Designing an antibody Fv against YbaZ

A glutamine on one helix of YbaZ, a DNA base-flipping protein from Ventosimonas gracilis, sits where the third loops of both chains of our starting antibody meet. All structures and binding effects here come from computational prediction, with no laboratory measurement behind them.

The target: MLRDKPLSESQLNERHLRLYAALAQIPPGCVMSYGELAQQAGLGRAARWVGRVLAQLPDDSRLPWHRILRADGRLGLPADSPSARKQCERLRSEGVLVENGRVKGFKQDAP

The starting design: VH: QVQLQQSRAELARPGASVKMSCKASGYTFTHYFMQWVKQRPGQALEWIGYIFPEEGYTKNNQKFKDKATLTADKSSSTAYMQLSSLTSDDSAVYYCARSEDNRTYWGQGTTLTVSS VL: DIVLTQSPAILSVTPGDSVSLSCRASQSYRKFLHWYQQRSHESPRLLITYADKRASGIPSRFSGNGSGTDFTLNINSVETEDFGMYFCQQLVNAKYTFGGGTKLEIK

Predicted complex (target, then binder):
Amino acid sequence: MLRDKPLSESQLNERHLRLYAALAQIPPGCVMSYGELAQQAGLGRAARWVGRVLAQLPDDSRLPWHRILRADGRLGLPADSPSARKQCERLRSEGVLVENGRVKGFKQDAP
Amino acid sequence: QVQLQQSRAELARPGASVKMSCKASGYTFTHYFMQWVKQRPGQALEWIGYIFPEEGYTKNNQKFKDKATLTADKSSSTAYMQLSSLTSDDSAVYYCARSEDNRTYWGQGTTLTVSS
Amino acid sequence: DIVLTQSPAILSVTPGDSVSLSCRASQSYRKFLHWYQQRSHESPRLLITYADKRASGIPSRFSGNGSGTDFTLNINSVETEDFGMYFCQQLVNAKYTFGGGTKLEIK
């Protein structure tokens, strides 16, 4: 899983490992926001940092980066990018409804 | 096919230390976090901590910070937990577990009895 | 820290009864709550993930609902193999937290 991460082994730190541990636990067909993932990982209000770290993962990473969305349910990757298309394909294969760059029915209750 | 085989039951005296093992097979050991959980007879499960074997990174529940030491041997695909300064409160079944997606693979448990 | 409070502690029933087990979280965290079954002398077994999704191989008589702080595990028409302990679990702030459990026993 983590052997495919974009950072070198020497650049990995505890914050990354906390994030990866929380990310790895998200089941197929489930999604959460960047902010929710940060909270689950014990990183506080770190949504932007989470977004940057996930953007550095390779598209074929075994970590379920594709299950992370913006708080409004939109995909966080640039529109028309190969990575955004891959995210959409993976979500749909898990039964998640994605239309116009947004996951249908996504609602972030809390934090 | 994923299997977690834990070491045999332990009997120890107060003040001693024990080291128990969890041998993994059926998956790439170094790629997944390994969890450790305590359960005293008739009581709830308690999370002890986890280890990421590739890096040796550990995170412990604060309650177990000075009690449990988690290690891993990549060459044998085996995770270890050492419990120190044993008391009767440490008498419990200890599980290793690996979670991926909506599945959790549990070891069979190792029973520790601490008696004077 | 997050506390998961389960009730009742003990639930005595006859096979064929339908029951509901409660788990209350001290903080709201959407549907990220899981349910486990543990029969005597066995390791825990995952029943429900994400509050309401049955794990692979789990009979349809088990169902879950809830979001935020109040979660329920339902067992419709309890069978003899269902007696044992039931735990809820969350991961929040990098910590796995388990509820205190509900023992389902034969009346």

That glutamine is target Gln25. Numbering is sequential along each chain. We compare each variant with the reference, the best design so far, beginning with the starting design.

1. We begin with heavy-chain Tyr57→Phe + light-chain Tyr29→His + Arg30→Lys. Tyr57 lies against target Glu14 and Leu17, and Tyr29 against Gln39. Arg30 forms a salt bridge with target Glu36 and hydrogen-bonds to the Val31 backbone. The modelled interaction gets weaker. No reliable pose emerges, so contacts cannot explain the loss.

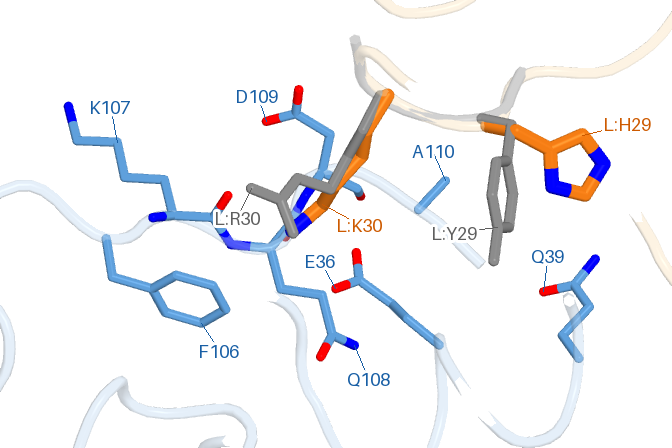
Light-chain Arg30→Lys + Tyr29→His, overlaid on the reference pose near target Glu36, Gln39 and Asp109, with old side chains gray, new ones orange and target residues blue. In every panel, a dashed line is a polar contact in that particular model; the text counts only contacts that most of the models share.

2. Next comes heavy-chain Tyr32→Arg + light-chain Tyr50→Leu + Lys53→Arg. Tyr32 touches target Met1, both light-chain residues touch Cys30, and Tyr50 hydrogen-bonds to the Val31 backbone. Predicted affinity decreases sharply. The pose is uncertain, but removing two aromatic rings may be costly.

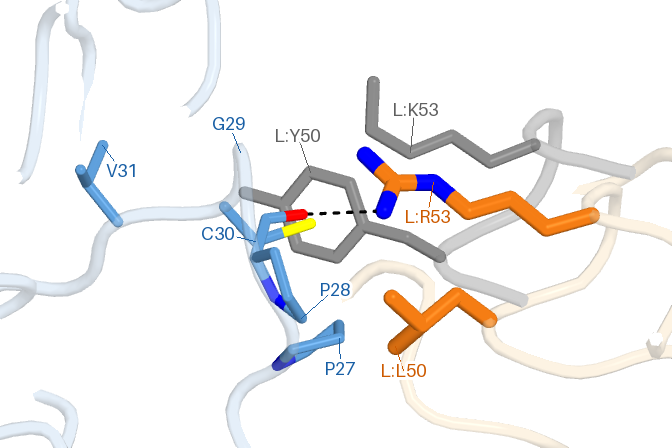
Light-chain Tyr50→Leu + Lys53→Arg beside target Pro28, Cys30 and Val31.

3. Consider heavy-chain Met34→Ile + Glu55→Leu. Met34 has no consistent target contact, while Glu55 lies against target Leu12, Leu17 and the like-charged Glu9. The result is a large predicted loss. Relieving charge repulsion should help in principle, and without a dependable pose the cause stays open.

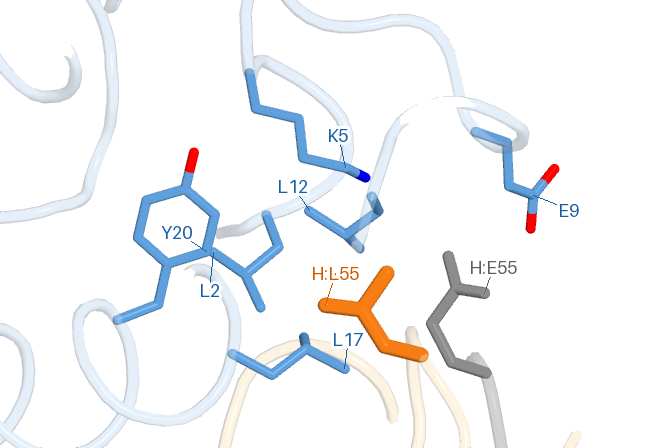
Heavy-chain Glu55→Leu, overlaid on the reference pose near target Glu9, Leu12 and Leu17.

4. In heavy-chain Asn102→Ile + light-chain Leu91→Gln, Asn102 only grazes target Pro27 and Pro28, whereas Leu91 rests on Ala22 and Gln25. The modelled interface deteriorates. Ile102 settles against target Pro28, but Gln91 merely brushes the helix, and heavy-chain Tyr50 leaves target Ala21. Lost nonpolar packing may outweigh the new contact.

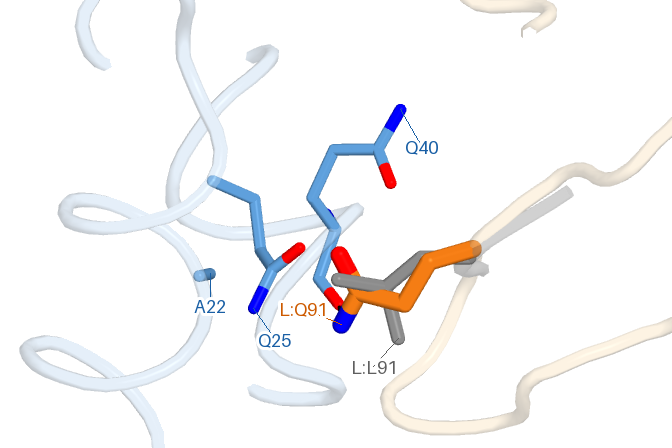
Light-chain Leu91→Gln among target Ala22, Gln25 and Gln40.

5. Now take heavy-chain Phe33→Gln + Ser99→Tyr + light-chain Asn93→Thr. Phe33 covers target Leu2, Leu17 and Ala21, Ser99 skims Gln25, and Asn93 makes backbone hydrogen bonds with Gln39 and Gln40. The combination is predicted to be strongly deleterious. The pose is unresolved, though glutamine plausibly suits that hydrophobic patch poorly.

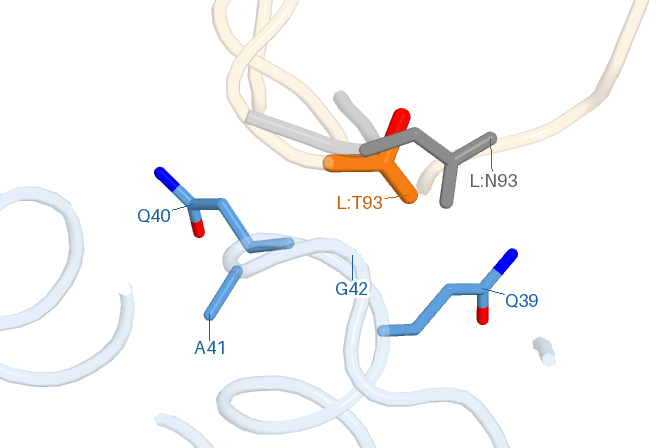
Light-chain Asn93→Thr, overlaid on the reference pose near target Gln39 and Gln40.

6. This variant is heavy-chain Phe52→Val + Ser99→Asp + light-chain Tyr96→Phe. Phe52 contacts target Leu2 and Leu17, and the other two sit by Gln25. The modelled interaction gets much weaker, with no trustworthy pose. Valine may be too short, or the new charge unwelcome.

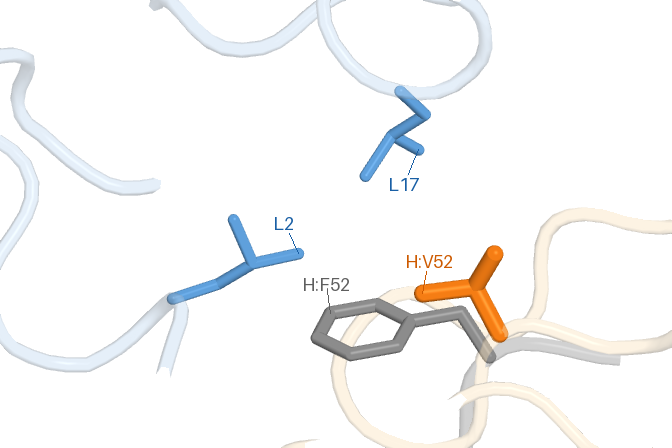
Heavy-chain Phe52→Val, overlaid on the reference pose near target Leu2 and Leu17.

7. Light-chain Arg30→Gly + Tyr96→Phe removes the salt-bridge partner of target Glu36 and the hydroxyl of a ring touching Gln25. Predicted affinity decreases steeply. We have no firm pose, although glycine gives up all side-chain packing and may loosen the loop.

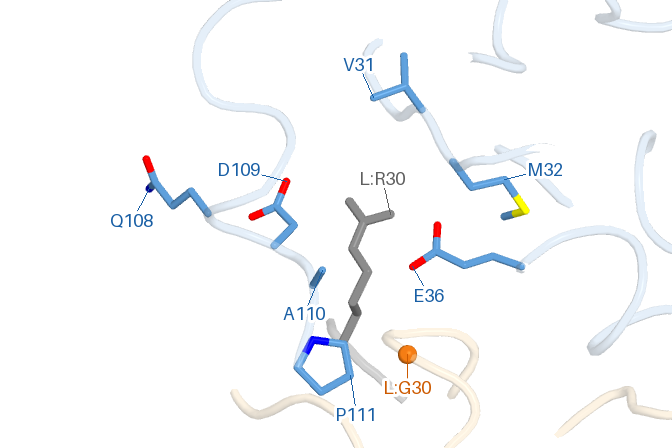
Light-chain Arg30→Gly near target Val31, Glu36 and Asp109.

8. With heavy-chain Tyr50→Phe + Ser99→Asp + light-chain Lys53→Asp, we change residues beside target Ala21, Gln25 and Cys30, respectively. A large predicted loss follows, and the pose is unclear. Every substitution tried at Ser99 accompanies a loss, but none is tested alone.

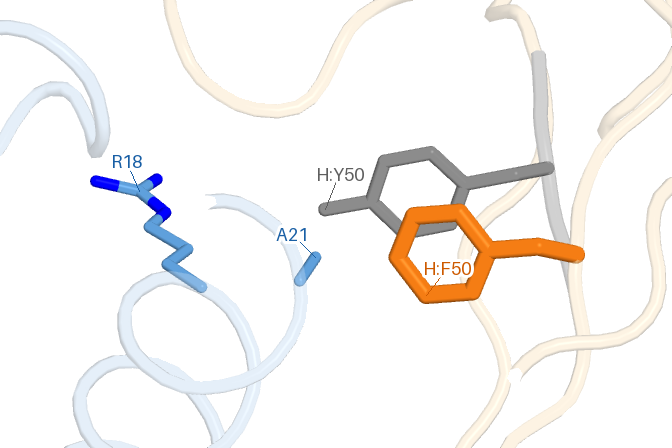
Heavy-chain Tyr50→Phe near target Arg18 and Ala21.

9. Next is heavy-chain Tyr50→Gln + light-chain Asn93→Ser + Ala94→Leu. Tyr50 touches target Ala21, and both light-chain residues hydrogen-bond to the Gln40 backbone. The modelled interface deteriorates badly. No pose is convincing, but leucine could crowd a loop that approaches the target so closely.

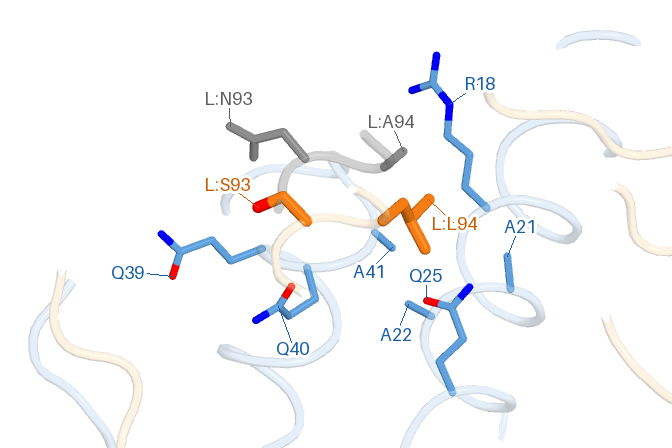
Light-chain Ala94→Leu + Asn93→Ser near target Gln25, Gln39 and Gln40.

10. Light-chain Arg30→Leu + Asn93→Ile replaces the residues bonded to target Glu36 and to the Gln39 and Gln40 backbone. The pair is predicted to be about neutral. The pose shifts: Leu30 rests on target Glu36 and Gln40, while Ile93 keeps the Gln40 backbone bond and touches Gly42. Light-chain Phe32 reaches target Ala22, Gln25 and Ile26. New packing apparently offsets the lost salt bridge, and the reference stays.

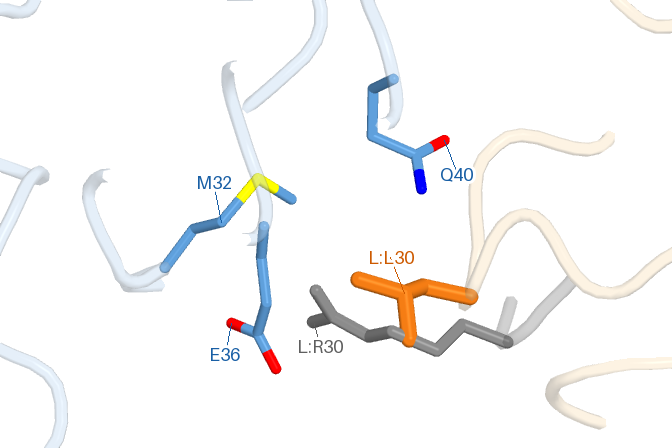
Light-chain Arg30→Leu near target Met32, Glu36 and Gln40, with the old binder overlaid on the new pose.

11. We turn to heavy-chain Tyr50→His + light-chain Phe32→Trp + Tyr50→Phe. The heavy-chain tyrosine touches target Ala21 and Phe32 touches Met32, while the light-chain tyrosine meets Cys30 and the Val31 backbone. Predicted affinity increases, and this becomes the reference. In a shifted pose, Trp32 spans target Ala22, Gln25, Met32 and Gln40, and Phe50 covers Gln25, Ile26 and Pro27. His50 has no lasting contact, but heavy-chain Phe52 finds target Tyr20. Broader aromatic packing is a likely reason, though the three mutations share the credit.

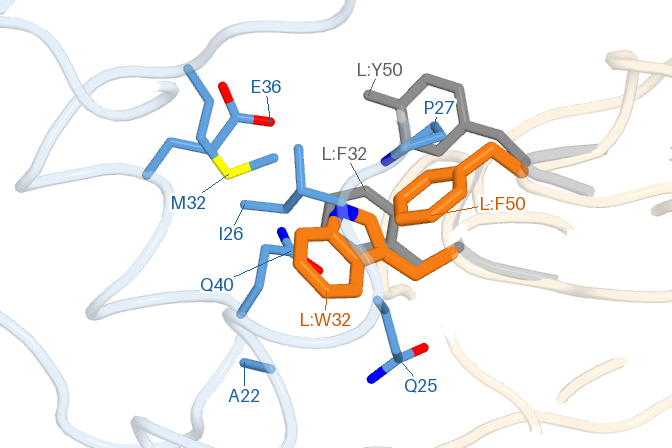
Light-chain Phe32→Trp + Tyr50→Phe around target Gln25, Ile26 and Met32, with the old binder overlaid on the new pose.

12. On this reference we try heavy-chain Asp101→Gly + light-chain Tyr96→Phe. Asp101 has a salt bridge to target Arg67 and a backbone hydrogen bond to Ala24, while Tyr96 now lacks steady contact. Predicted affinity is essentially unchanged, so neither mutation is kept. Gly101 retains the backbone bond and Phe96 stays disengaged, suggesting that the salt bridge adds little.

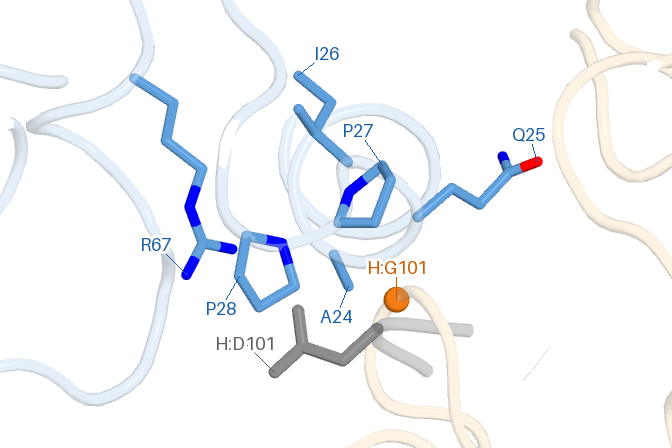
Heavy-chain Asp101→Gly near target Ala24 and Arg67.

13. Now comes heavy-chain Glu55→Leu + Tyr57→Leu + Asp101→Gly. Glu55 has no stable contact in this pose, Tyr57 touches target Asn13 and Leu17, and Asp101 bonds to Ala24 and Arg67. The modelled interaction gets stronger, and all three are carried forward. Both leucines reach target Tyr20, Leu57 keeps the tyrosine's partners, and Gly101 still bonds to Ala24. Hydrophobic cover for Tyr20 probably helps. Leu55 also appeared in variant 3, so its value may depend on the pose and the accompanying mutations.

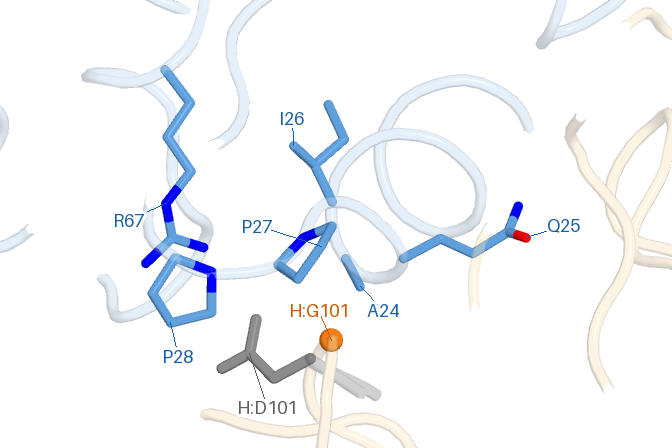
Heavy-chain Asp101→Gly beside target Ala24, Pro28 and Arg67.

14. Light-chain Tyr29→Val + Lys95→Val changes a residue that just brushes target Gln40 and another with no regular contact. We see a predicted gain, and the reference moves again. Neither valine adds a contact, so the effect seems indirect, perhaps through loop shape. Elsewhere, heavy-chain Ser99 gains a hydrogen bond to target Gln25, while light-chain Phe50 reaches target Met32 and Trp32 slips off Gln25.

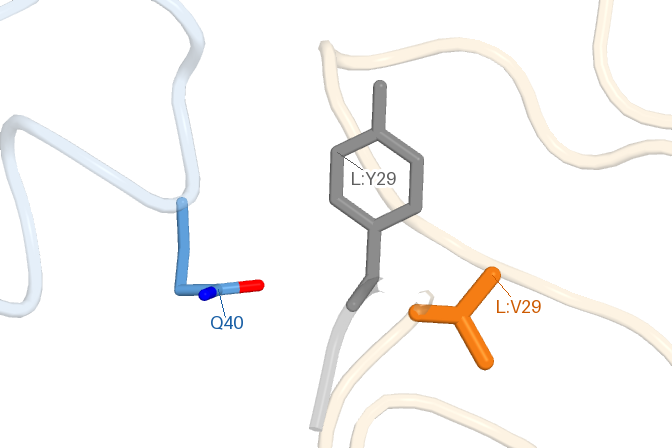
Light-chain Tyr29→Val next to target Gln40.

15. Consider heavy-chain Leu57→Glu + light-chain His34→Ser + Phe50→Gly. Leu57 touches target Asn13 and Leu17, His34 hydrogen-bonds to Gln25, and Phe50 covers Gln25 through Pro27 and Met32. The modelled interface deteriorates severely. The pose moves, and Glu57 forms a salt bridge with target Arg18, but Ser34 loses contact and Gly50 hardly reaches the target. The charge pair seems a poor exchange for the grip around Gln25.

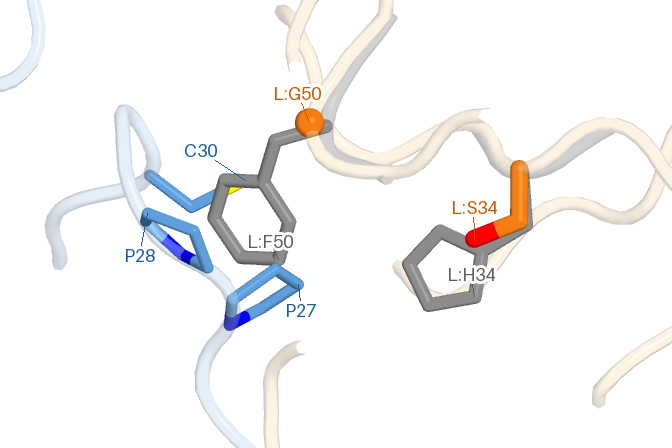
Light-chain Phe50→Gly + His34→Ser near target Pro27, Pro28 and Cys30, with the old binder overlaid on the new pose.

16. In heavy-chain Asn102→Arg + light-chain Trp32→Phe, Asn102 rests on target Pro28, and Trp32 on Ala22, Met32 and Gln40. The modelled interaction gets weaker. Arg102 only skims the prolines, and Phe32 trades target Ala22 for Gln25. Heavy-chain Ser99 and Gly101 lose their hydrogen bonds to the target, so either mutation may unsettle the central loop.

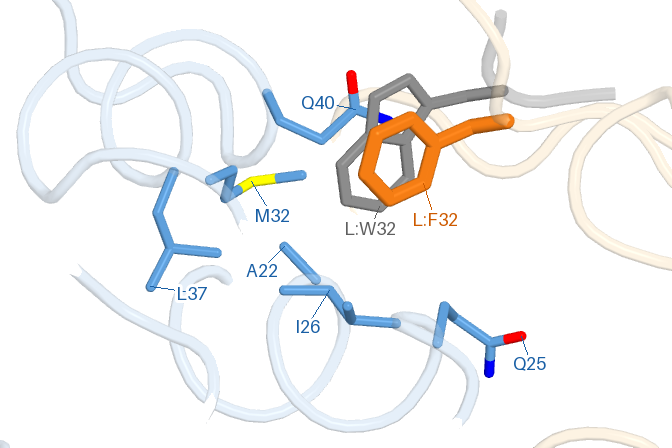
Light-chain Trp32→Phe among target Ala22, Gln25, Met32 and Gln40.

Variant 14 is the best design overall, with a confidently modelled interface and a large predicted gain over the start. It carries heavy-chain Tyr50→His + Glu55→Leu + Tyr57→Leu + Asp101→Gly and light-chain Tyr29→Val + Phe32→Trp + Tyr50→Phe + Lys95→Val.

Its sequence: VH: QVQLQQSRAELARPGASVKMSCKASGYTFTHYFMQWVKQRPGQALEWIGHIFPELGLTKNNQKFKDKATLTADKSSSTAYMQLSSLTSDDSAVYYCARSEGNRTYWGQGTTLTVSS VL: DIVLTQSPAILSVTPGDSVSLSCRASQSVRKWLHWYQQRSHESPRLLITFADKRASGIPSRFSGNGSGTDFTLNINSVETEDFGMYFCQQLVNAVYTFGGGTKLEIK

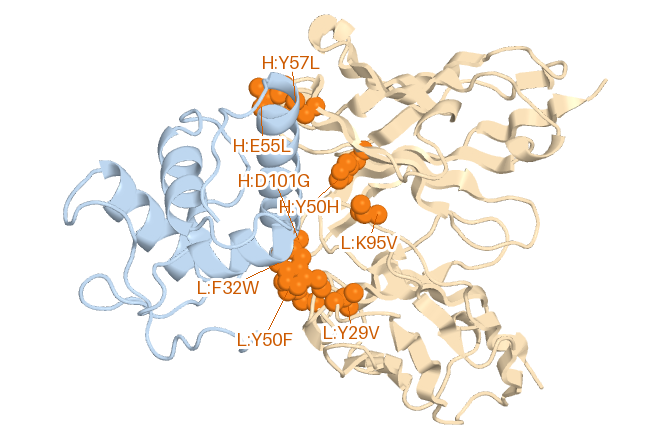
The whole final complex, with the target pale blue, the binder pale orange and side chains that differ from the start as orange spheres.

So what does YbaZ want? Around target Gln25, the predictions favor hydrogen-bonding side chains, heavy-chain Ser99 and light-chain His34, framed by nonpolar bulk from light-chain Trp32, Phe50 and Leu91. Over target Leu17, Tyr20 and Ala21, they favor heavy-chain aromatics at 33 and 52 and leucines at 55 and 57. Backbone hydrogen bonds from heavy-chain Gly101 to target Ala24 and from light-chain Asn93 to target Gln40 secure the loops.

Because mutations come in groups, these preferences remain inferences. The predictions argue against shrinking the central aromatics, making light-chain Leu91 polar, putting bulk or charge at heavy-chain Ser99, and giving up packing for a salt bridge.